# Mutating a minibinder against an ABC transporter substrate-binding protein

The target is an ABC transporter substrate-binding protein from Pseudomonadota.

Target sequence: MKKTFSILALLALLMHQSLAAAYPDTHKRIRFVVGFPAGSTIDNVSRLILDDISARTGVVIVVDNKSGALGSIGAGEVARSQPDGYTLMPSSSATHSSGPFLSKAFQQYAAVDDFTQIARVVRFDVAVATSADSAYKDAKSLLKAAEKKPGAINSGYGSGTGRVAAAAFSRAAGIEVQAIPYKGQPAAIIDLIGGRIDFVAADIGALVSQIKAGKLNAVALMAPKRSTILPDVPTMEELGIKGVDLIAWIGIAGPAKLPQDVVDWWQTQLRETIGSAKIQDQLRTLGMEPDLSTGTDFRKFVQTQYTAWGEQTRHAGIEPE

Starting binder: MSYIEKVQEKAKKVKKYLEENYDPKDVFVFPPSFDFEEGIIFAIPKKKGEYYALDLEEAAKLL

Structure prediction before any mutation:
Amino acid sequence: MKKTFSILALLALLMHQSLAAAYPDTHKRIRFVVGFPAGSTIDNVSRLILDDISARTGVVIVVDNKSGALGSIGAGEVARSQPDGYTLMPSSSATHSSGPFLSKAFQQYAAVDDFTQIARVVRFDVAVATSADSAYKDAKSLLKAAEKKPGAINSGYGSGTGRVAAAAFSRAAGIEVQAIPYKGQPAAIIDLIGGRIDFVAADIGALVSQIKAGKLNAVALMAPKRSTILPDVPTMEELGIKGVDLIAWIGIAGPAKLPQDVVDWWQTQLRETIGSAKIQDQLRTLGMEPDLSTGTDFRKFVQTQYTAWGEQTRHAGIEPE
Amino acid sequence: MSYIEKVQEKAKKVKKYLEENYDPKDVFVFPPSFDFEEGIIFAIPKKKGEYYALDLEEAAKLL
């Protein structure tokens, strides 16, 4: 009898210890490191998603804005953090795809290997836009004009993403353009509307209100499928233009080697949040496509996008600064 | 009210104010996007052919 009681007490202790290790510990805070200022695009998407998760679960999630070096300071801190699920970040095309080819600051971490990518949550489709008042009502008319007078077409850009996207479109379409720098995408878009440049490549969130106001046409979508936000805009493939698959995206990541129970918990919460009609409507109003991807498909997506952004940045003649 | 709901309400007030106080053809509102790391941007006339580009906090000072 005494040996039987001792064995049962040991088994109960082992079971108690296993149950006490469940993620998340509701007495711990999750630190969510956002490498961009409060009020930025990535900060707003993060807070929208995290507020929903916190409200449903009671888990305390603290946003820690650690701005600097195009998001690489915050991402570098997460890469070196404990892989215990209590330090996480919004991952993105900026920190894990394009940034490494635009700035040397990203050399402090390996964009693919130093992270556990939990899920993609949104996609930003990129479109080529022309002024509603221009002769270029569609891609066909823009391409014809560029062929007739090589180098006469002006493309404006106000960001690294915009510069690479415009160059990628021009290269894929076989046209020669003059690239005009601006201090920001808003300035380039305003000059486009005013007829001072001929096209801009930008995410559809930057374009949608001006298209609805009748000031811009979107003439090509730089994505593999039509947008649910701008369903009348043809893809590059539909236009007979090959090989441009540059996707701007936001996801959730942590340090490399996160435990599977941490990954599973976040994927469950993100599936519920992204599946919510309220959250989907809020994201689409911001020009973002809700687009959950997890597991092997997401890991392949991150690798493919890292390679694609690197190739297009190199072809545009852009060197990291 | 959540953080994002406060941001959206403030932006709605600013947009309405700007559309009432400027020619709507000269007011541009760029919602948050991946290209705009500052978030929402309001553009209003400065002089002929020039615009102020204001973030939400700057534009809210006009209220």

All structures and binding effects described here are computed predictions, not measurements.

## Candidate 1: Y3S + E5L + F28Y + S33D

Predicted affinity falls sharply from the starting design, which is the first reference. In the binder's first helix, Y3 lies against target R47 and hydrogen-bonds to the backbone of target G39. Serine gives up both contacts, a plausible cost. Binder positions 28 and 33 keep their partners, and position 5 stays peripheral.

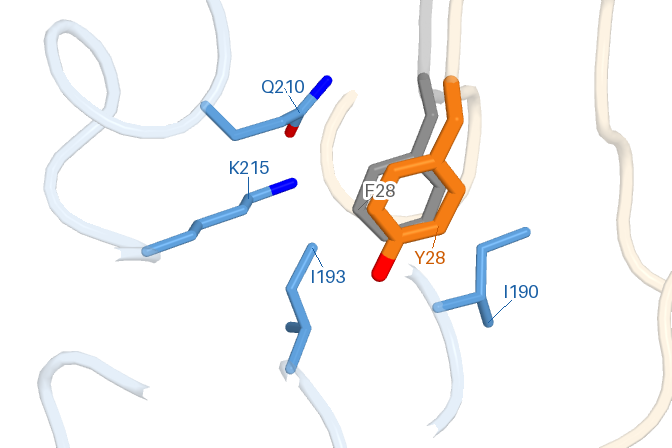
F28Y near target I190 and I193, with the old side chain gray, the new one orange and target residues blue. The close-ups each come from a single predicted structure, whose polar contacts are dashed; the description keeps to bonds found in a majority of the models.

## Candidate 2: V27D + F34V + E38L + G49Y

The modelled interface deteriorates severely, and no reliable binding arrangement emerges. Of these loop positions, only F34 makes substantial contact in the reference, with target F124 and A248. Valine may be too short to replace it, though the cause cannot be isolated.

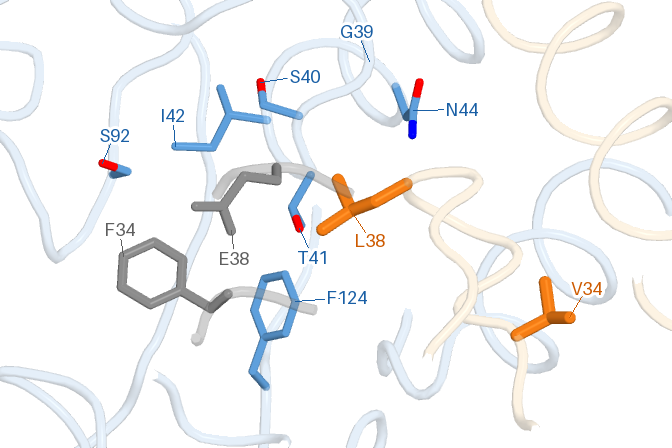
F34V + E38L overlaid on the reference pose, near target S40, T41 and F124.

## Candidate 3: F30V + E37F + G39L

Computed binding goes far down. On the binder's first strand, V30 still meets target P186, I189 and I190, but offers less hydrophobic surface. Binder residue 37 moves from target F36 to L70, and binder S33 loses its backbone hydrogen bond to target T41, suggesting a disturbed loop.

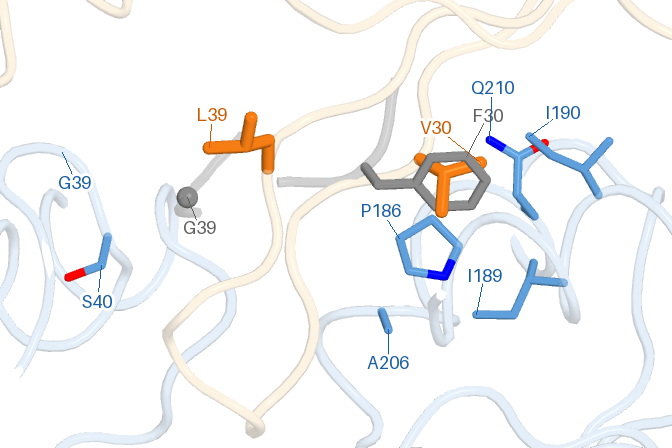
F30V + G39L with target P186, I189 and I190.

## Candidate 4: Y3V + P31Q + I41W

Predicted affinity falls. Valine replaces the tyrosine's contacts at target G39 and R47 with one at A38, and Q31 only grazes target G205, where proline sat snugly. W41, on the second strand, extends from target P186 to K183 and G184, apparently without making up the difference.

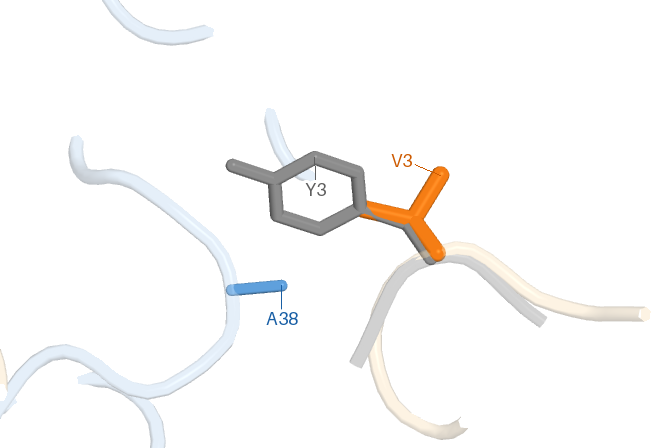
Y3V near target A38, with the old binder overlaid on the new pose.

## Candidate 5: P24W + S33R + F36V + E38Y

Computed binding drops steeply, leaving the binder's placement uncertain. In the reference, S33 hydrogen-bonds through its backbone to target T41, while the other mutated loop positions contribute little or no contact. Arginine might crowd this spot, but the contacts do not settle the cause.

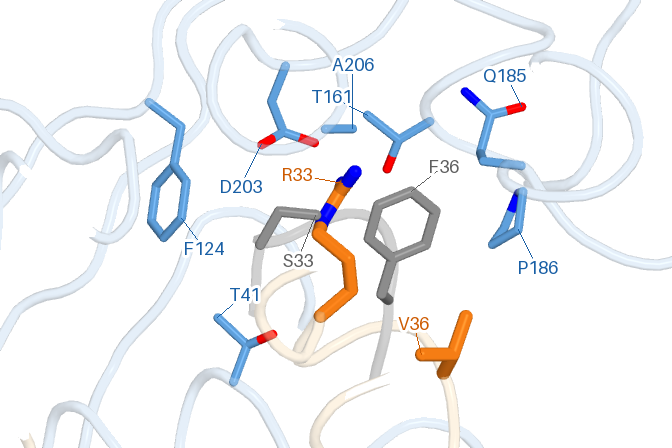
F36V + S33R overlaid on the reference pose, near target T41, P186 and D203.

## Candidate 6: I4L + F30M + D35M

The modelled interface deteriorates greatly. Binder L4 and M30 keep their predecessors' partners, and L4 adds target L286. The clearest loss is in the loop, where methionine cannot reproduce the hydrogen bond from D35 to target S159.

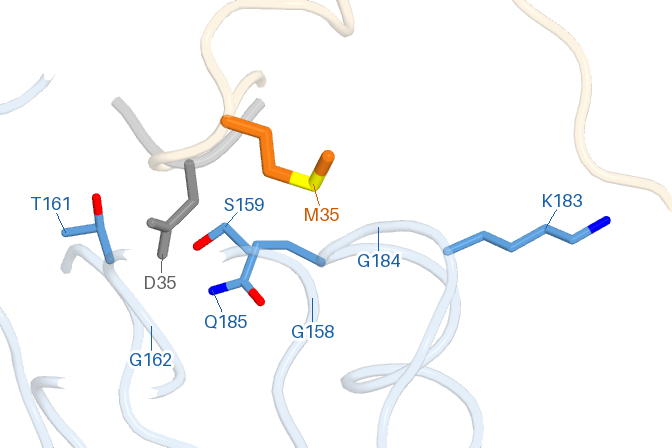
D35M beside target S159 and Q185.

## Candidate 7: Q8Y + P32Q + I40Y + G49E

Predicted affinity rises, and this candidate becomes the reference. Y8 gives a previously idle helix position contact with target T285. In the loop, Q32 keeps target T41, reaches F124 and G205, and hydrogen-bonds to D203 and the L286 backbone. E49 forms a salt bridge with target R196, which glycine cannot do, while Y40 makes only glancing contact. Several gains are plausible, and none is tested alone.

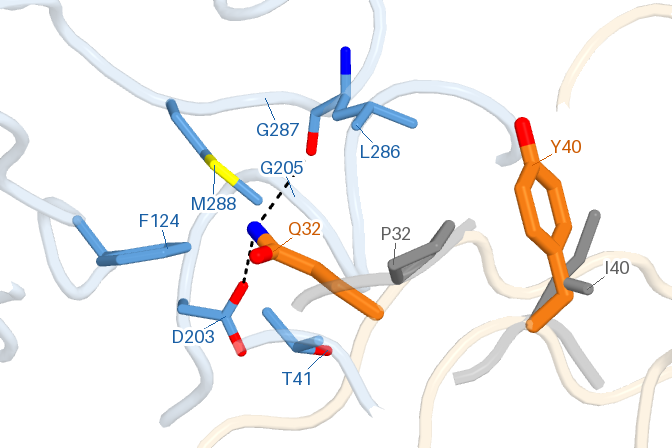
P32Q + I40Y near target T41, D203 and L286.

## Candidate 8: F28M + Q32E + S33T

Computed binding goes down from the new reference. E32 loses the glutamine's hydrogen bonds and puts a negative charge beside target D203, a likely repulsion. M28 gives up target I193 for Q210, and T33 trades the backbone bond to target T41 for contact with P186.

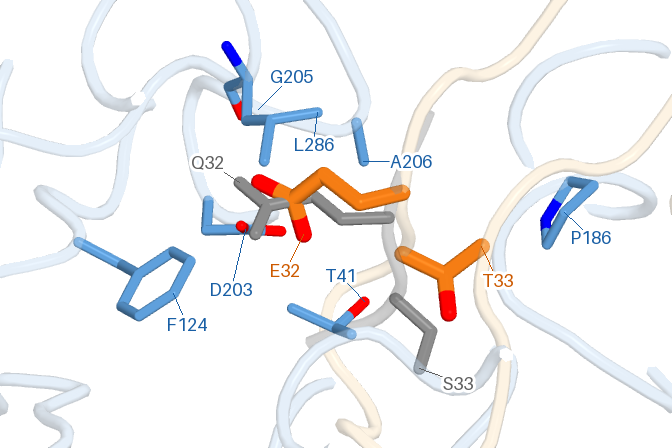
Q32E + S33T among target T41, P186 and D203.

## Candidate 9: I4S + E5D + Y8A + D35P

Predicted affinity falls a long way. Shorter side chains loosen the binder's helix: S4 hardly reaches target N44 and L48, D5 loses the salt bridge to target K278, and A8 leaves target T285. Proline also removes the hydrogen bonds from binder position 35 to target S159 and T161.

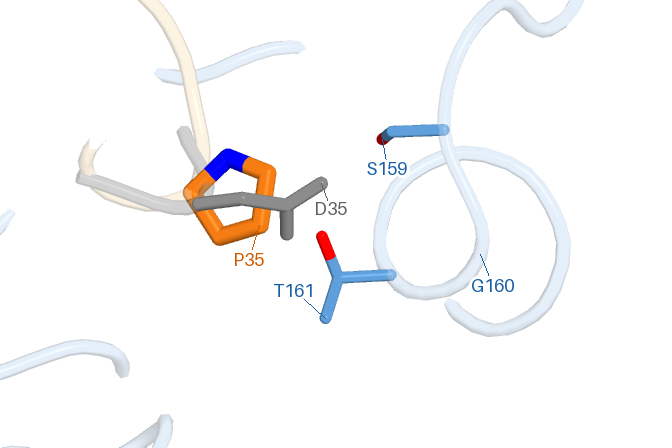
D35P beside target S159 and T161.

## Candidate 10: Y3F + Q32P + F34S

The modelled interface deteriorates markedly, and the binder shifts. Without its hydroxyl, F3 cannot make the hydrogen bond that Y3 now forms with target N44. P32 loses the bond to target D203. S34 hydrogen-bonds there but abandons the ring's contacts with target V126, A165 and A248, probably leaving that pocket underfilled.

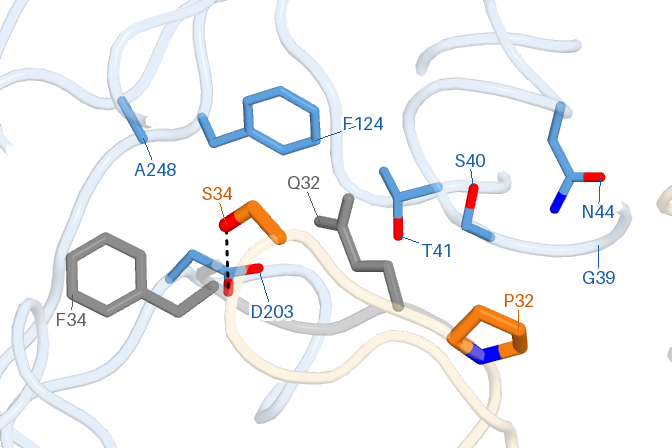
F34S + Q32P near target T41, F124 and D203.

## Candidate 11: Y8E + Q32P + S33N

Computed binding goes down substantially, again with a displaced binder. E8 only brushes target T285, and N33 takes over from residue 32 in hydrogen-bonding to target D203. The binder's helix also loses contacts with target N44, L48 and K278, which may outweigh the loop's new bonds.

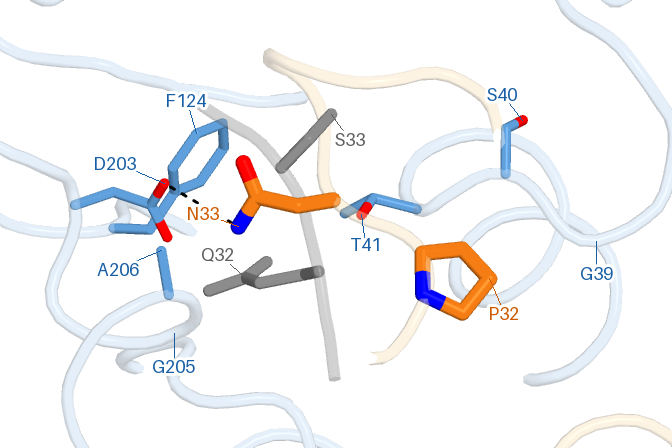
Q32P + S33N near target S40, T41 and D203.

## Candidate 12: F30D + D35L + I41F + E49H

Predicted affinity plunges, with no dependable pose. In the reference arrangement, D30 would put a charge against hydrophobic target P186, I189 and I190. L35 could not hydrogen-bond like aspartate, and H49 would be a poor partner for target R196. The effect of F41, near target P186, is unclear.

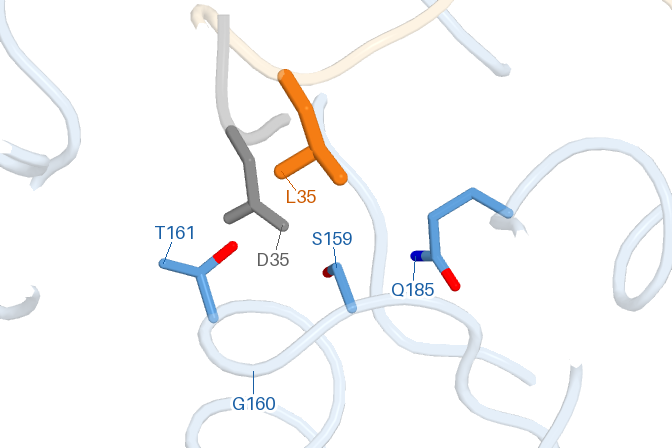
D35L overlaid near target S159, T161 and Q185.

## Candidate 13: Y3Q + D35H + Y40M

The modelled interface deteriorates badly. Q3 hydrogen-bonds to target R47 but lets go of N44. H35 rests against target S159 without the aspartate's hydrogen bonds, and M40 loses the tyrosine's faint contact. Being polar does not appear to be enough at binder positions 3 and 35.

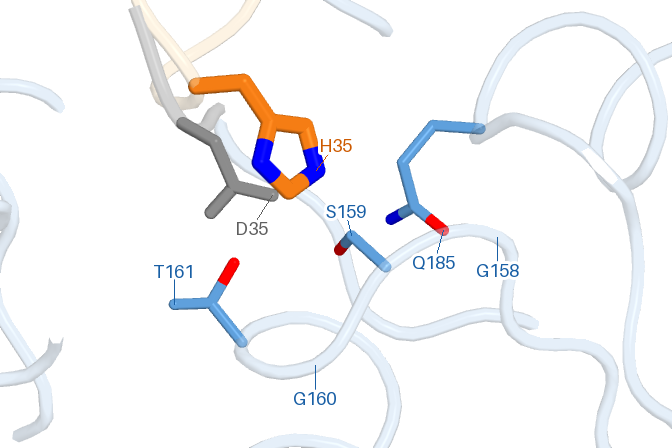
D35H beside target S159 and T161.

## Candidate 14: Q32P + F34M + A43M

Computed binding goes up, making this the reference. Flexible M34 settles against target I42, F124, A248 and I250, keeping the backbone bond to D203. On the second strand, M43 reaches target P186 and I190, where alanine hardly made contact. Better hydrophobic filling is a likely explanation.

The restored P32 lies against target T41 and L286, while binder S33 supplies a hydrogen bond to target D203. Binder D35 loses its bonds to target S159 and T161, so these seem dispensable in this arrangement.

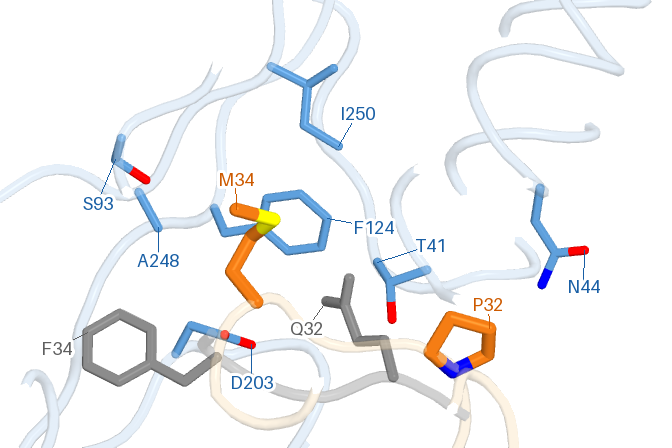
F34M + Q32P among target T41, F124, A248 and I250.

## Candidate 15: I4V + M34F + M43Y + Y51D

Predicted affinity falls sharply. The shorter V4 loses target Q282 and L286, and D51, on the third strand, loses the tyrosine's contact with target I190. F34 exchanges target I42 and I250 for S92, S93 and A94, while Y43 keeps the methionine's partners. Reduced hydrophobic coverage may explain the decline.

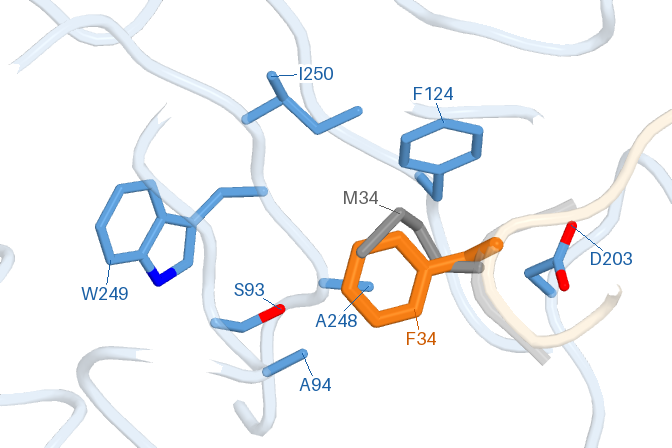
M34F near target S93, F124 and I250.

## What the predictions favor

Candidate 14 is the best design overall, with a confidently modelled interface and far better predicted binding than the start. It carries Q8Y + F34M + I40Y + A43M + G49E.

Final binder: MSYIEKVYEKAKKVKKYLEENYDPKDVFVFPPSMDFEEGYIFMIPKKKEEYYALDLEEAAKLL

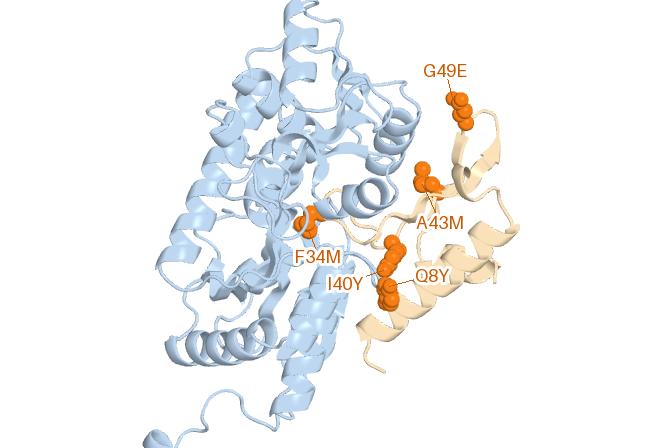
The final complex, with the target pale blue, the binder pale orange and side chains that differ from the start as orange spheres.

Because mutations come in groups, preferences at single positions remain inferences. The predictions favor broad hydrophobic coverage of target P186, I189, I190 and I193, provided by binder F28, F30, I41, M43 and Y51. They also favor a large nonpolar residue at binder position 34, here methionine, against target F124, A248 and I250.

On the binder's helix, the preferred residues are tyrosine at 3 for target N44 and R47, isoleucine at 4 for target L48 and L286, and tyrosine at 8 for target T285. In the loops, binder S33 and D35 hydrogen-bond around target T41, Q185 and D203, and binder E49 pairs with target R196. Binder position 32 accommodates proline or glutamine, depending on the accompanying residues.

Avoid shrinking the helix anchors or residue 34, placing charges on the hydrophobic patch, and adding an acid at binder position 32 beside target D203. Keep binder D35 despite its own closeness to that charge, since every candidate that replaces it has much lower predicted affinity.